Q: The target is cysteine proteinase inhibitor 4 from Orobanchaceae, with this sequence: MAAFKSLSFPLAILTIWVAVYSFQAAASSAAAPAPAPGDFQPIKNLTDPSVVKIAKFAVEAHNKQPKATKLELYRIIEGRVRVADGLTYRLTIITTPKGSNTRQIEIYSASVFQKLEGKVLKLISFKKQL

The starting minibinder is: NKELDALLDEYLELNANKDGLTPKEIAAKGMDIYNKLEAVRGRLAAAGEKDPDAAKKADVVQRFIEFTYNRFVAPQ

Predicted starting complex, target first:
């Protein structure tokens, strides 16, 4: 969002856009062009507790669906985040079966939306890749 | 498989620490993980001739090899 106009909206959205843009520009100012606001950007720290919380939410939300194979989060191996009217996370995770002695690992793509206000999470998609 | 667990941890440690490394060091460490994962994949694929679960796991390891190469080696 290039500019805020007649918004009665709180400064939080502007601050997030400025922070994301400024952070990416500073991080890449020596080499790469600044990415456009609203694009998906790589998550630098895949073991950050806030990212792990998103991945665990995705697995838990999946597990609550009827007839879902119950899974546990094992590792997060890739992630991207987009800032718009909230945060959209796209994560690639490795899972194992819940309550199983077999360590049969599988790869899933998970997409989670986090609202800016209240930080409520919503699972958008959870798809097996292998 | 304890070896696969250790390699996943090496992958995540490299990713967390790469800002303190040169591109050459990142690529070298990435190739080290890549080569070890390929050895694991090869053993799983061989076992997979008699064990479908091992064959499936080899396919998962192959995808992890691709992530390792693309994140650490390809960018140089």
């Amino acid at each position: 969002m290039a500019a805020f106009k007649s918004l009665s909206f709180p400064l939080a959205i502007l601050t997030i856009w400025v922070a994301v843009y400024s952070f990416q520009a500073a991080a890449s100012s020596a080499a790469a062009p600044a990415p456009a606001p609203g694009d998906f950007q790589p998550i630098k720290n895949l073991t950050d507790p806030s990212v792990v919380k998103i991945a665990k939410f995705a697995v838990e939300a999946h597990n609550k669906q009827p007839k879902a194979t119950k899974l546990e989060l094992y590792r997060i191996i890739e992630g991207r985040v987009r800032v718009a009217d909230g945060l959209t996370y796209r994560l690639t995770i490795i899972t194992t079966p819940k309550g199983s002695n077999t360590r049969q690992i599988e790869i899933y793509s998970a997409s989670v939306f986090q609202k800016l206000e209240g930080k409520v999470l919503k699972l958008i998609s959870f798809k097996k890749q292998l | 498989n304890k070896e696969l667990d250790a390699l996943l941890d090496e992958y995540l440690e490299l990713n967390a620490n790469k800002d303190g490394l040169t591109p050459k060091e990142i690529a070298a460490k990435g190739m080290d993980i890549y080569n070890k994962l390929e050895a694991v994949r090869g053993r799983l694929a061989a076992a997979g001739e008699k064990d479908p679960d091992a064959a499936k796991k080899a396919d998962v390891v192959q995808r992890f090899i691709e992530f390792t190469y693309n994140r650490f080696v390809a960018p140089q």

All structures and binding effects discussed here are computed, not measured.

What does Y11W do to the binder?

A: It is predicted to impair binding. In the binder's first helix, Tyr11 rests against target Ile77 and hydrogen-bonds to its backbone. The mutant cannot be placed reliably on the target, perhaps because tryptophan is bulkier and lacks tyrosine's hydroxyl. The starting design remains the incumbent, the best so far, on which each new mutant is built.

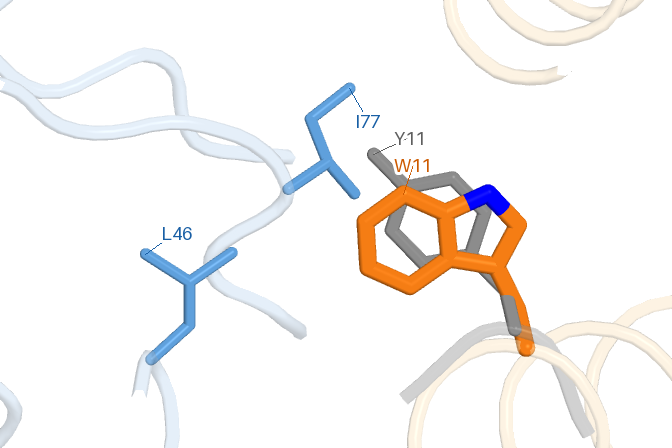
Y11W is laid onto the earlier pose beside target Leu46 and Ile77, with the old side chain gray, the new one orange and target residues blue. Throughout, dashed lines are the polar contacts of just the one model drawn; the discussion ignores those that don't recur across predictions.

Q: What about L12K, next door?

A: The modelled interface deteriorates. Binder Leu12 lies against target Thr47, and with lysine there is no dependable pose. A positive charge may be awkward here, at least in this design.

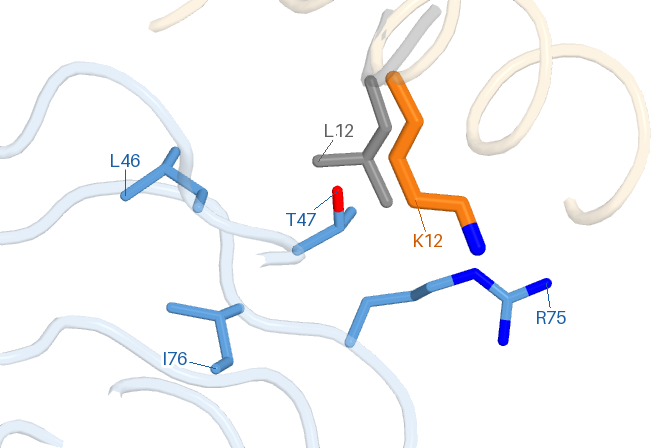
L12K is overlaid on the earlier pose near target Thr47 and Arg75.

Q: How does T22S fare?

A: Predicted binding is essentially unchanged, and the incumbent stays. Neither threonine nor serine in this binder loop makes lasting contact with the target.

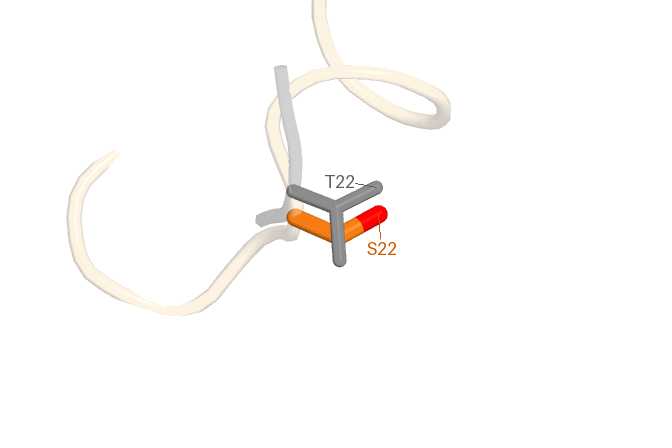
T22S is shown with no target residue close enough to draw.

Q: And L8E + D53Q?

A: The pair is predicted to impair binding. Leu8 in the binder's first helix nestles against target Tyr74, Arg75 and Ile94, while Asp53 in its third helix only grazes target Gln104. The mutant's placement is uncertain. Burying a charge at position 8 is a plausible cause, but neither mutation is tested alone.

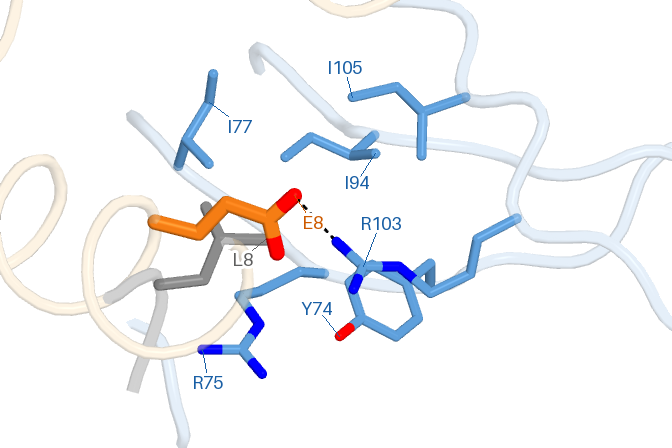
L8E appears with target Tyr74, Arg75 and Ile94.

Q: What happens with L12F + R71K?

A: The modelled interface deteriorates. In the incumbent, Leu12 meets target Thr47, and third-helix Arg71 brushes a patch including target Ile77 and Glu78. No trustworthy pose emerges to show whether the larger ring or the lost guanidinium group matters more.

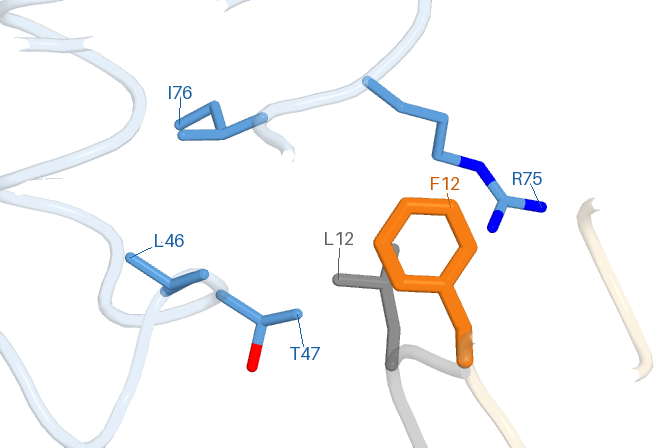
L12F is drawn near target Leu46, Thr47 and Arg75.

Q: What does L8I + K57E give?

A: The modelled interface improves greatly, making this mutant the incumbent. Binder Ile8 keeps leucine's contacts with target Arg75 and Ile94, though not Tyr74. In the binder's third helix, Lys57 hydrogen-bonds to the backbone of target Arg103, whereas Glu57 merely skims that residue and Gln104.

Elsewhere, binder Leu12 and Phe64 gain contact with target Ile77, while binder Asn15 and Phe67 let go of target Lys44 and Glu78, respectively. Better nonpolar packing and a negative charge near an arginine could both help, but their effects cannot be separated.

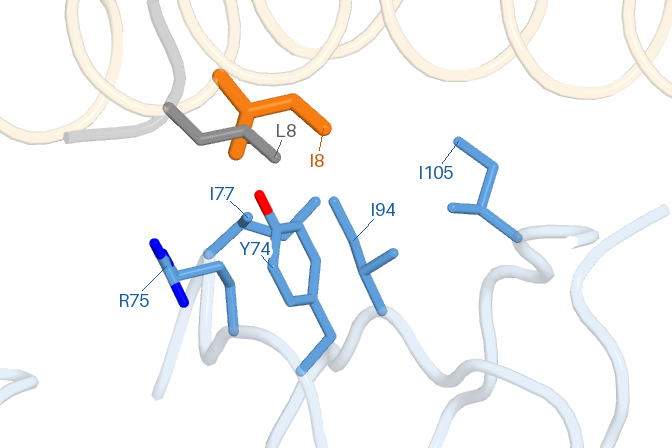
L8I is shown among target Tyr74, Arg75, Ile77 and Ile94.

Q: From there, what about I8K + D53Y?

A: This is predicted to impair binding severely. In the incumbent, Ile8 sits against target Arg75 and Ile94, and the backbone of binder Asp53 hydrogen-bonds to target Gln104. The mutant has no reliable pose. Position 8 may dislike either charge, although both charged mutants also alter position 53.

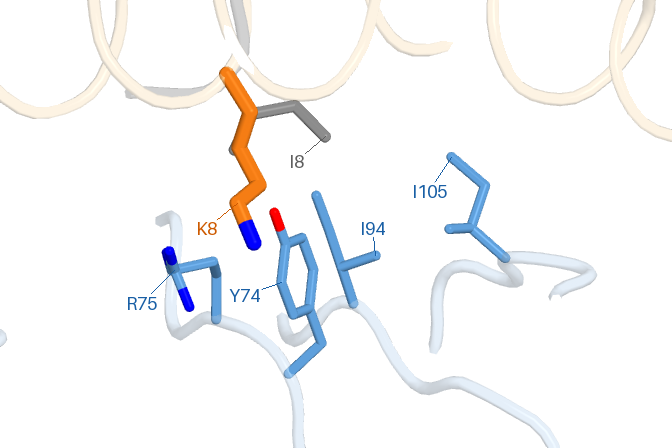
I8K is superimposed on the earlier pose by target Tyr74, Arg75 and Ile94.

Q: What is the effect of F67Y?

A: The modelled interface holds about level, so the binder keeps Phe67. Either ring on the third helix lies against target Ile77 and Thr92, and the hydroxyl appears to add little.

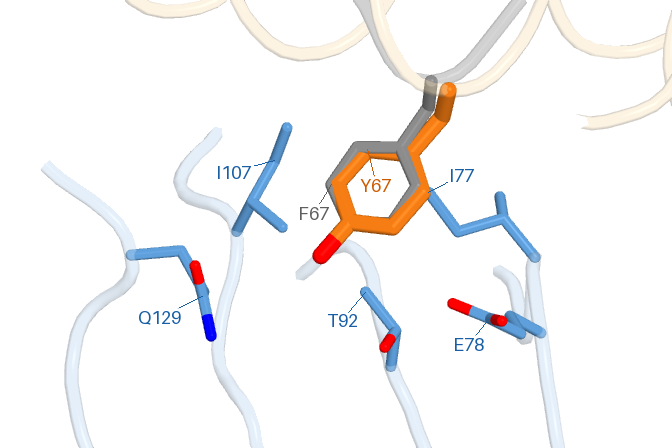
F67Y is pictured with target Ile77, Glu78 and Thr92.

Q: How about Y11E + N35D?

A: The modelled interface deteriorates sharply. Binder Glu11 loses tyrosine's packing and backbone hydrogen bond with target Ile77. Binder Arg71 bonds to that backbone instead, giving up a salt bridge to target Glu78. Position 35, in the binder's second helix, has no stable contact either way, so losing the tyrosine is the likelier cause.

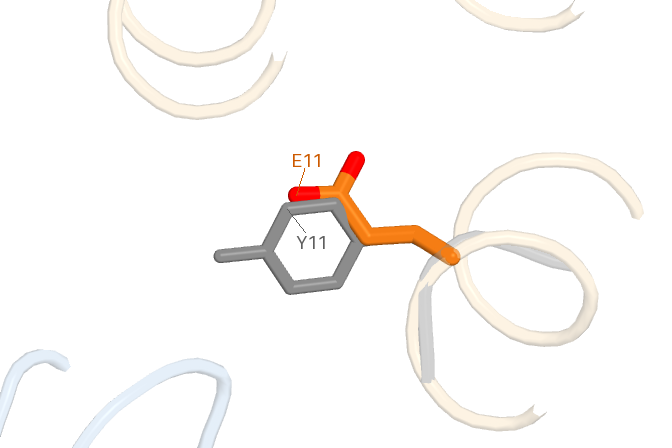
Y11E is shown with the old binder laid onto the new pose and no target residue near enough to draw.

Q: And N15Q?

A: It is predicted to impair binding. Asn15 in the binder's first helix only brushes target Leu46, and the longer glutamine makes no persistent contact. So small a difference does not readily explain the result.

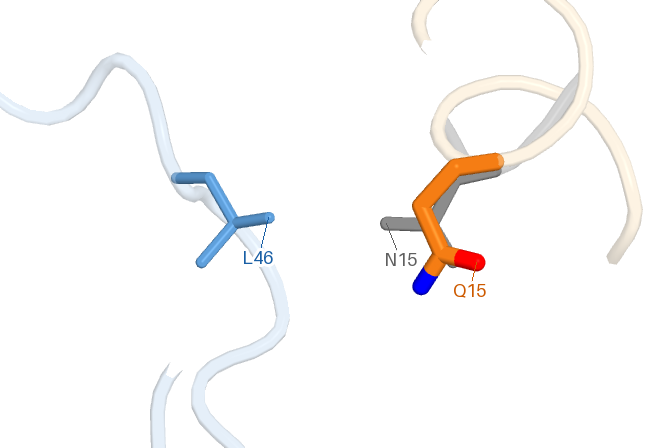
N15Q appears beside target Leu46.

Q: What does E66K do?

A: It is predicted to improve binding substantially and joins the incumbent. Neither side chain at this third-helix position steadily touches the target, though neighboring binder Phe67 regains contact with target Glu78. The charge reversal might act through longer-range electrostatics or helix positioning, but the contacts leave the size of the gain unexplained.

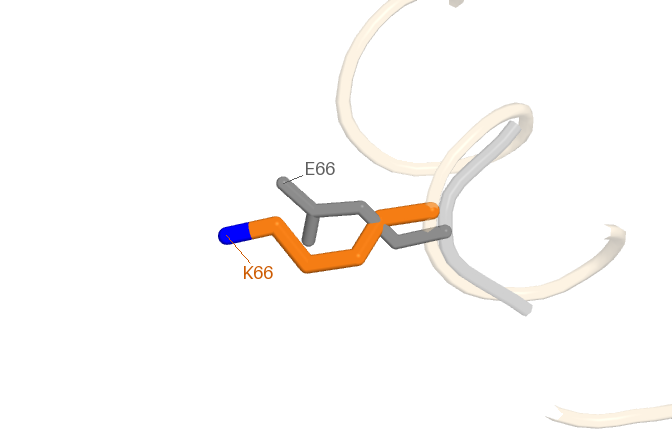
E66K is shown without any target residue in drawing range.

Q: How does D9G compare?

A: The modelled interface deteriorates. Glycine removes the salt bridge from Asp9, in the binder's first helix, to target Arg75, and binder Phe67 slips off target Glu78. The lost charge pair probably matters, and glycine may also loosen the helix.

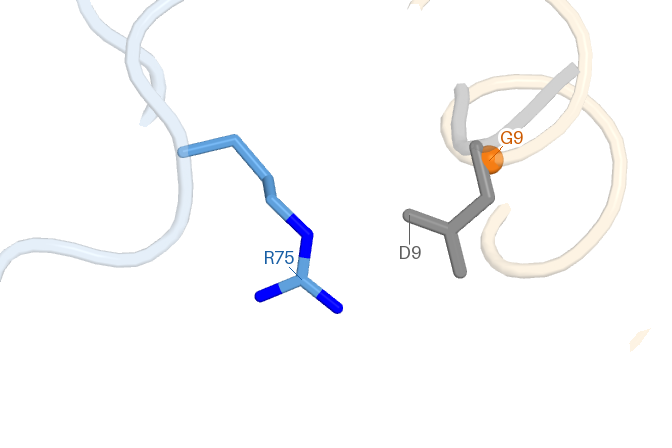
D9G is drawn with target Arg75.

Q: What comes of L12E + V60L?

A: Together they are predicted to impair binding greatly. Binder Leu12 lies against target Arg75 and Ile77; glutamate keeps the Ile77 contact and forms a salt bridge with the arginine. In the binder's third helix, Val60 covers target Ile105, Glu106 and Ile107, while the larger leucine trades Ile107 for Gln104.

The pose shifts, binder Tyr11 moves its hydrogen bond from target Ile77 to Glu78, and binder Asp5 and Arg63 lose salt bridges to target Arg103 and Glu106, respectively. The new charge pair apparently cannot offset the rearrangement.

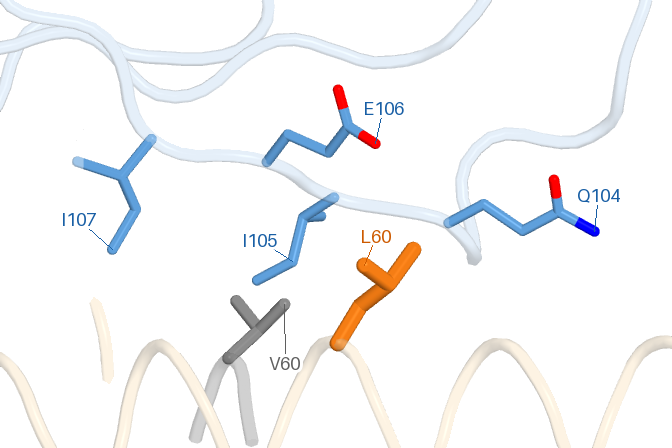
V60L is shown alongside target Gln104, Ile105, Glu106 and Ile107.

Q: And E38M + V60G?

A: The modelled interface improves, and both mutations enter the incumbent. Position 38 in the binder's second helix makes no lasting contact before or after. Binder Gly60 gives up valine's packing and only grazes target Ile105.

The pose shifts here too: binder Asp53 touches and hydrogen-bonds to target Thr102, and binder Tyr11 switches its hydrogen bond to target Glu78. Binder Leu4 and Leu12 leave target Ile105 and Arg75, respectively. Removing bulk may let the helix settle differently, though a contribution from methionine cannot be excluded.

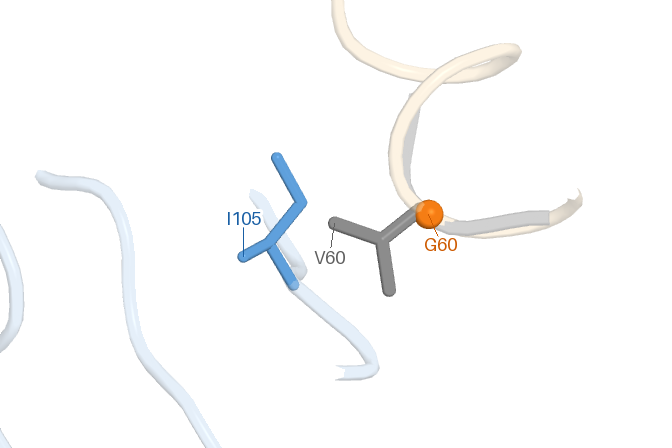
V60G appears near target Ile105, with the old binder laid onto the new pose.

Q: What about L12F + F64W?

A: The modelled interface deteriorates badly. Binder Phe12 extends beyond leucine's contact with target Ile77 to Arg75, Ile76 and Ile94. On the binder's third helix, Trp64 adds target Ile77 and Ile105 to phenylalanine's Ile94 and Ile107. However, binder Ile8 loses target Arg75 and Ile94, and binder Tyr11 loses its bond to target Glu78. The larger rings may crowd out useful neighbors.

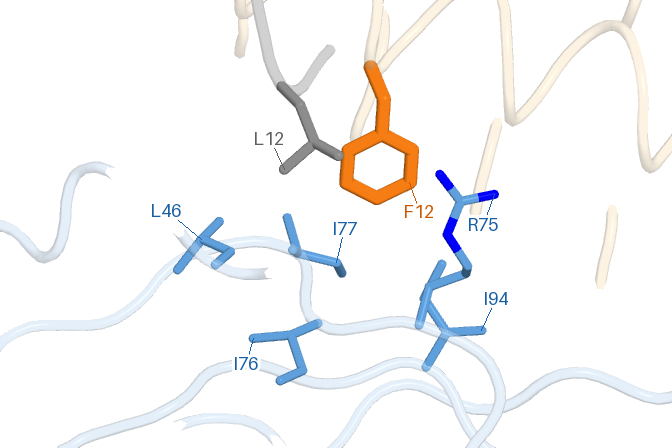
L12F is pictured among target Arg75, Ile76, Ile77 and Ile94.

Q: How does I8T + E57Y fare?

A: It is predicted to impair binding heavily. In the incumbent, Ile8 touches target Tyr74, Arg75 and Ile94, but the smaller, more polar threonine keeps only Arg75. Binder position 57 leans on target Arg103 either way, though tyrosine lacks the complementary charge. Either loss could contribute.

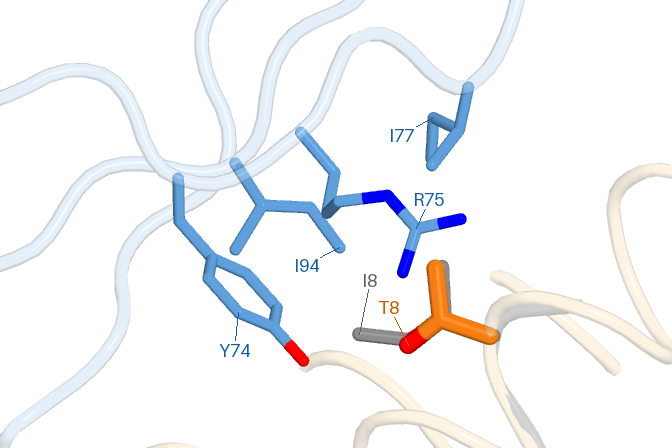
I8T is drawn with target Tyr74, Arg75 and Ile94.

Q: What does N1W + D53L do?

A: The modelled interface deteriorates steeply. At the binder's tip, Asn1 scarcely reaches target Arg103, whereas tryptophan spreads across target Tyr74, Thr96, Thr102 and Arg103. Binder Leu53 still touches target Thr102 but cannot make aspartate's hydrogen bond. That loss may outweigh the added contacts, or the tryptophan may itself be unfavorable.

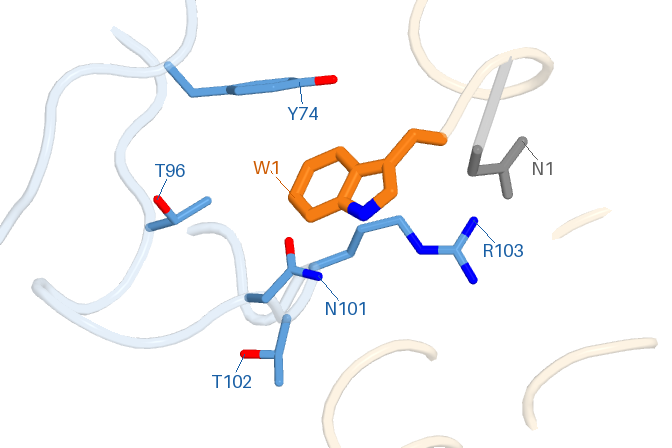
N1W is shown near target Tyr74, Thr96, Thr102 and Arg103.

Q: And L12K + F64I?

A: Predicted binding is about the same, and the incumbent stands. Binder Lys12 keeps contact with target Ile77 and adds Leu46, but sits near the like charge of target Arg75. Binder Ile64 retains target Ile94 and exchanges Ile107 for Ile105, while binder Asp5 gains a salt bridge to target Arg75. Since L12K alone is unfavorable in the starting design, its effect seems to depend on its surroundings.

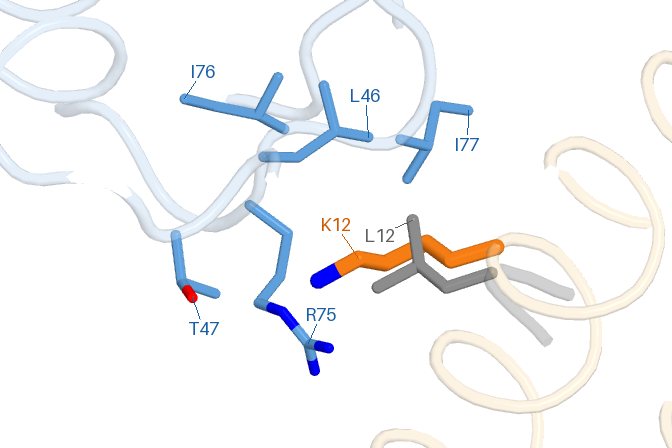
L12K appears with target Leu46, Arg75 and Ile77.

Q: Which design ranks highest overall?

A: The incumbent carrying L8I + E38M + K57E + V60G + E66K, a combination predicted to improve binding greatly over the start. Its interface is modelled with confidence, and its sequence is: NKELDALIDEYLELNANKDGLTPKEIAAKGMDIYNKLMAVRGRLAAAGEKDPDAAKEADGVQRFIKFTYNRFVAPQ

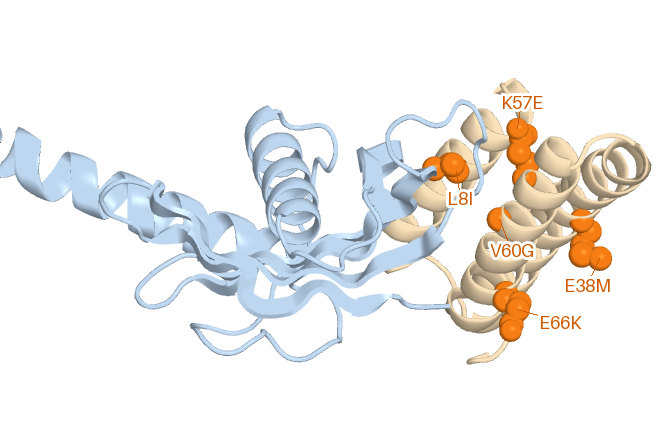
The whole final complex shows the target in pale blue, the binder in pale orange and side chains that differ from the start as orange spheres.

Q: What does this target want from a binder?

A: The predictions favor two helices laying nonpolar side chains across the target's strands, around Ile77, Ile94 and Ile107. On the binder's first helix, that means an aliphatic residue such as isoleucine at 8, leucine at 12, and tyrosine at 11 for both packing and hydrogen bonding. Its third helix supplies a moderately sized hydrophobic residue at 64 and phenylalanine or tyrosine at 67.

Around that core, they favor matched polar partners: binder Asp9 and Arg71 form salt bridges with target Arg75 and Glu78, and binder Asp5, Asp53 and Arg63 hydrogen-bond to target Tyr74, Thr102 and the Ile105 backbone, respectively. In the binder, Lys66 is favored without steady contact and Asn15 is preferred to glutamine, while the gains with Ile8, Glu57, Met38 and Gly60 come only from paired mutations.

The predictions argue against replacing binder Tyr11 or Asp9. Less certainly, since the evidence comes from pairs, they disfavor polar or charged residues at binder position 8, losing aspartate at 53, and extra bulk at 12, 60 or 64. Touching more of the target does not by itself improve predicted binding.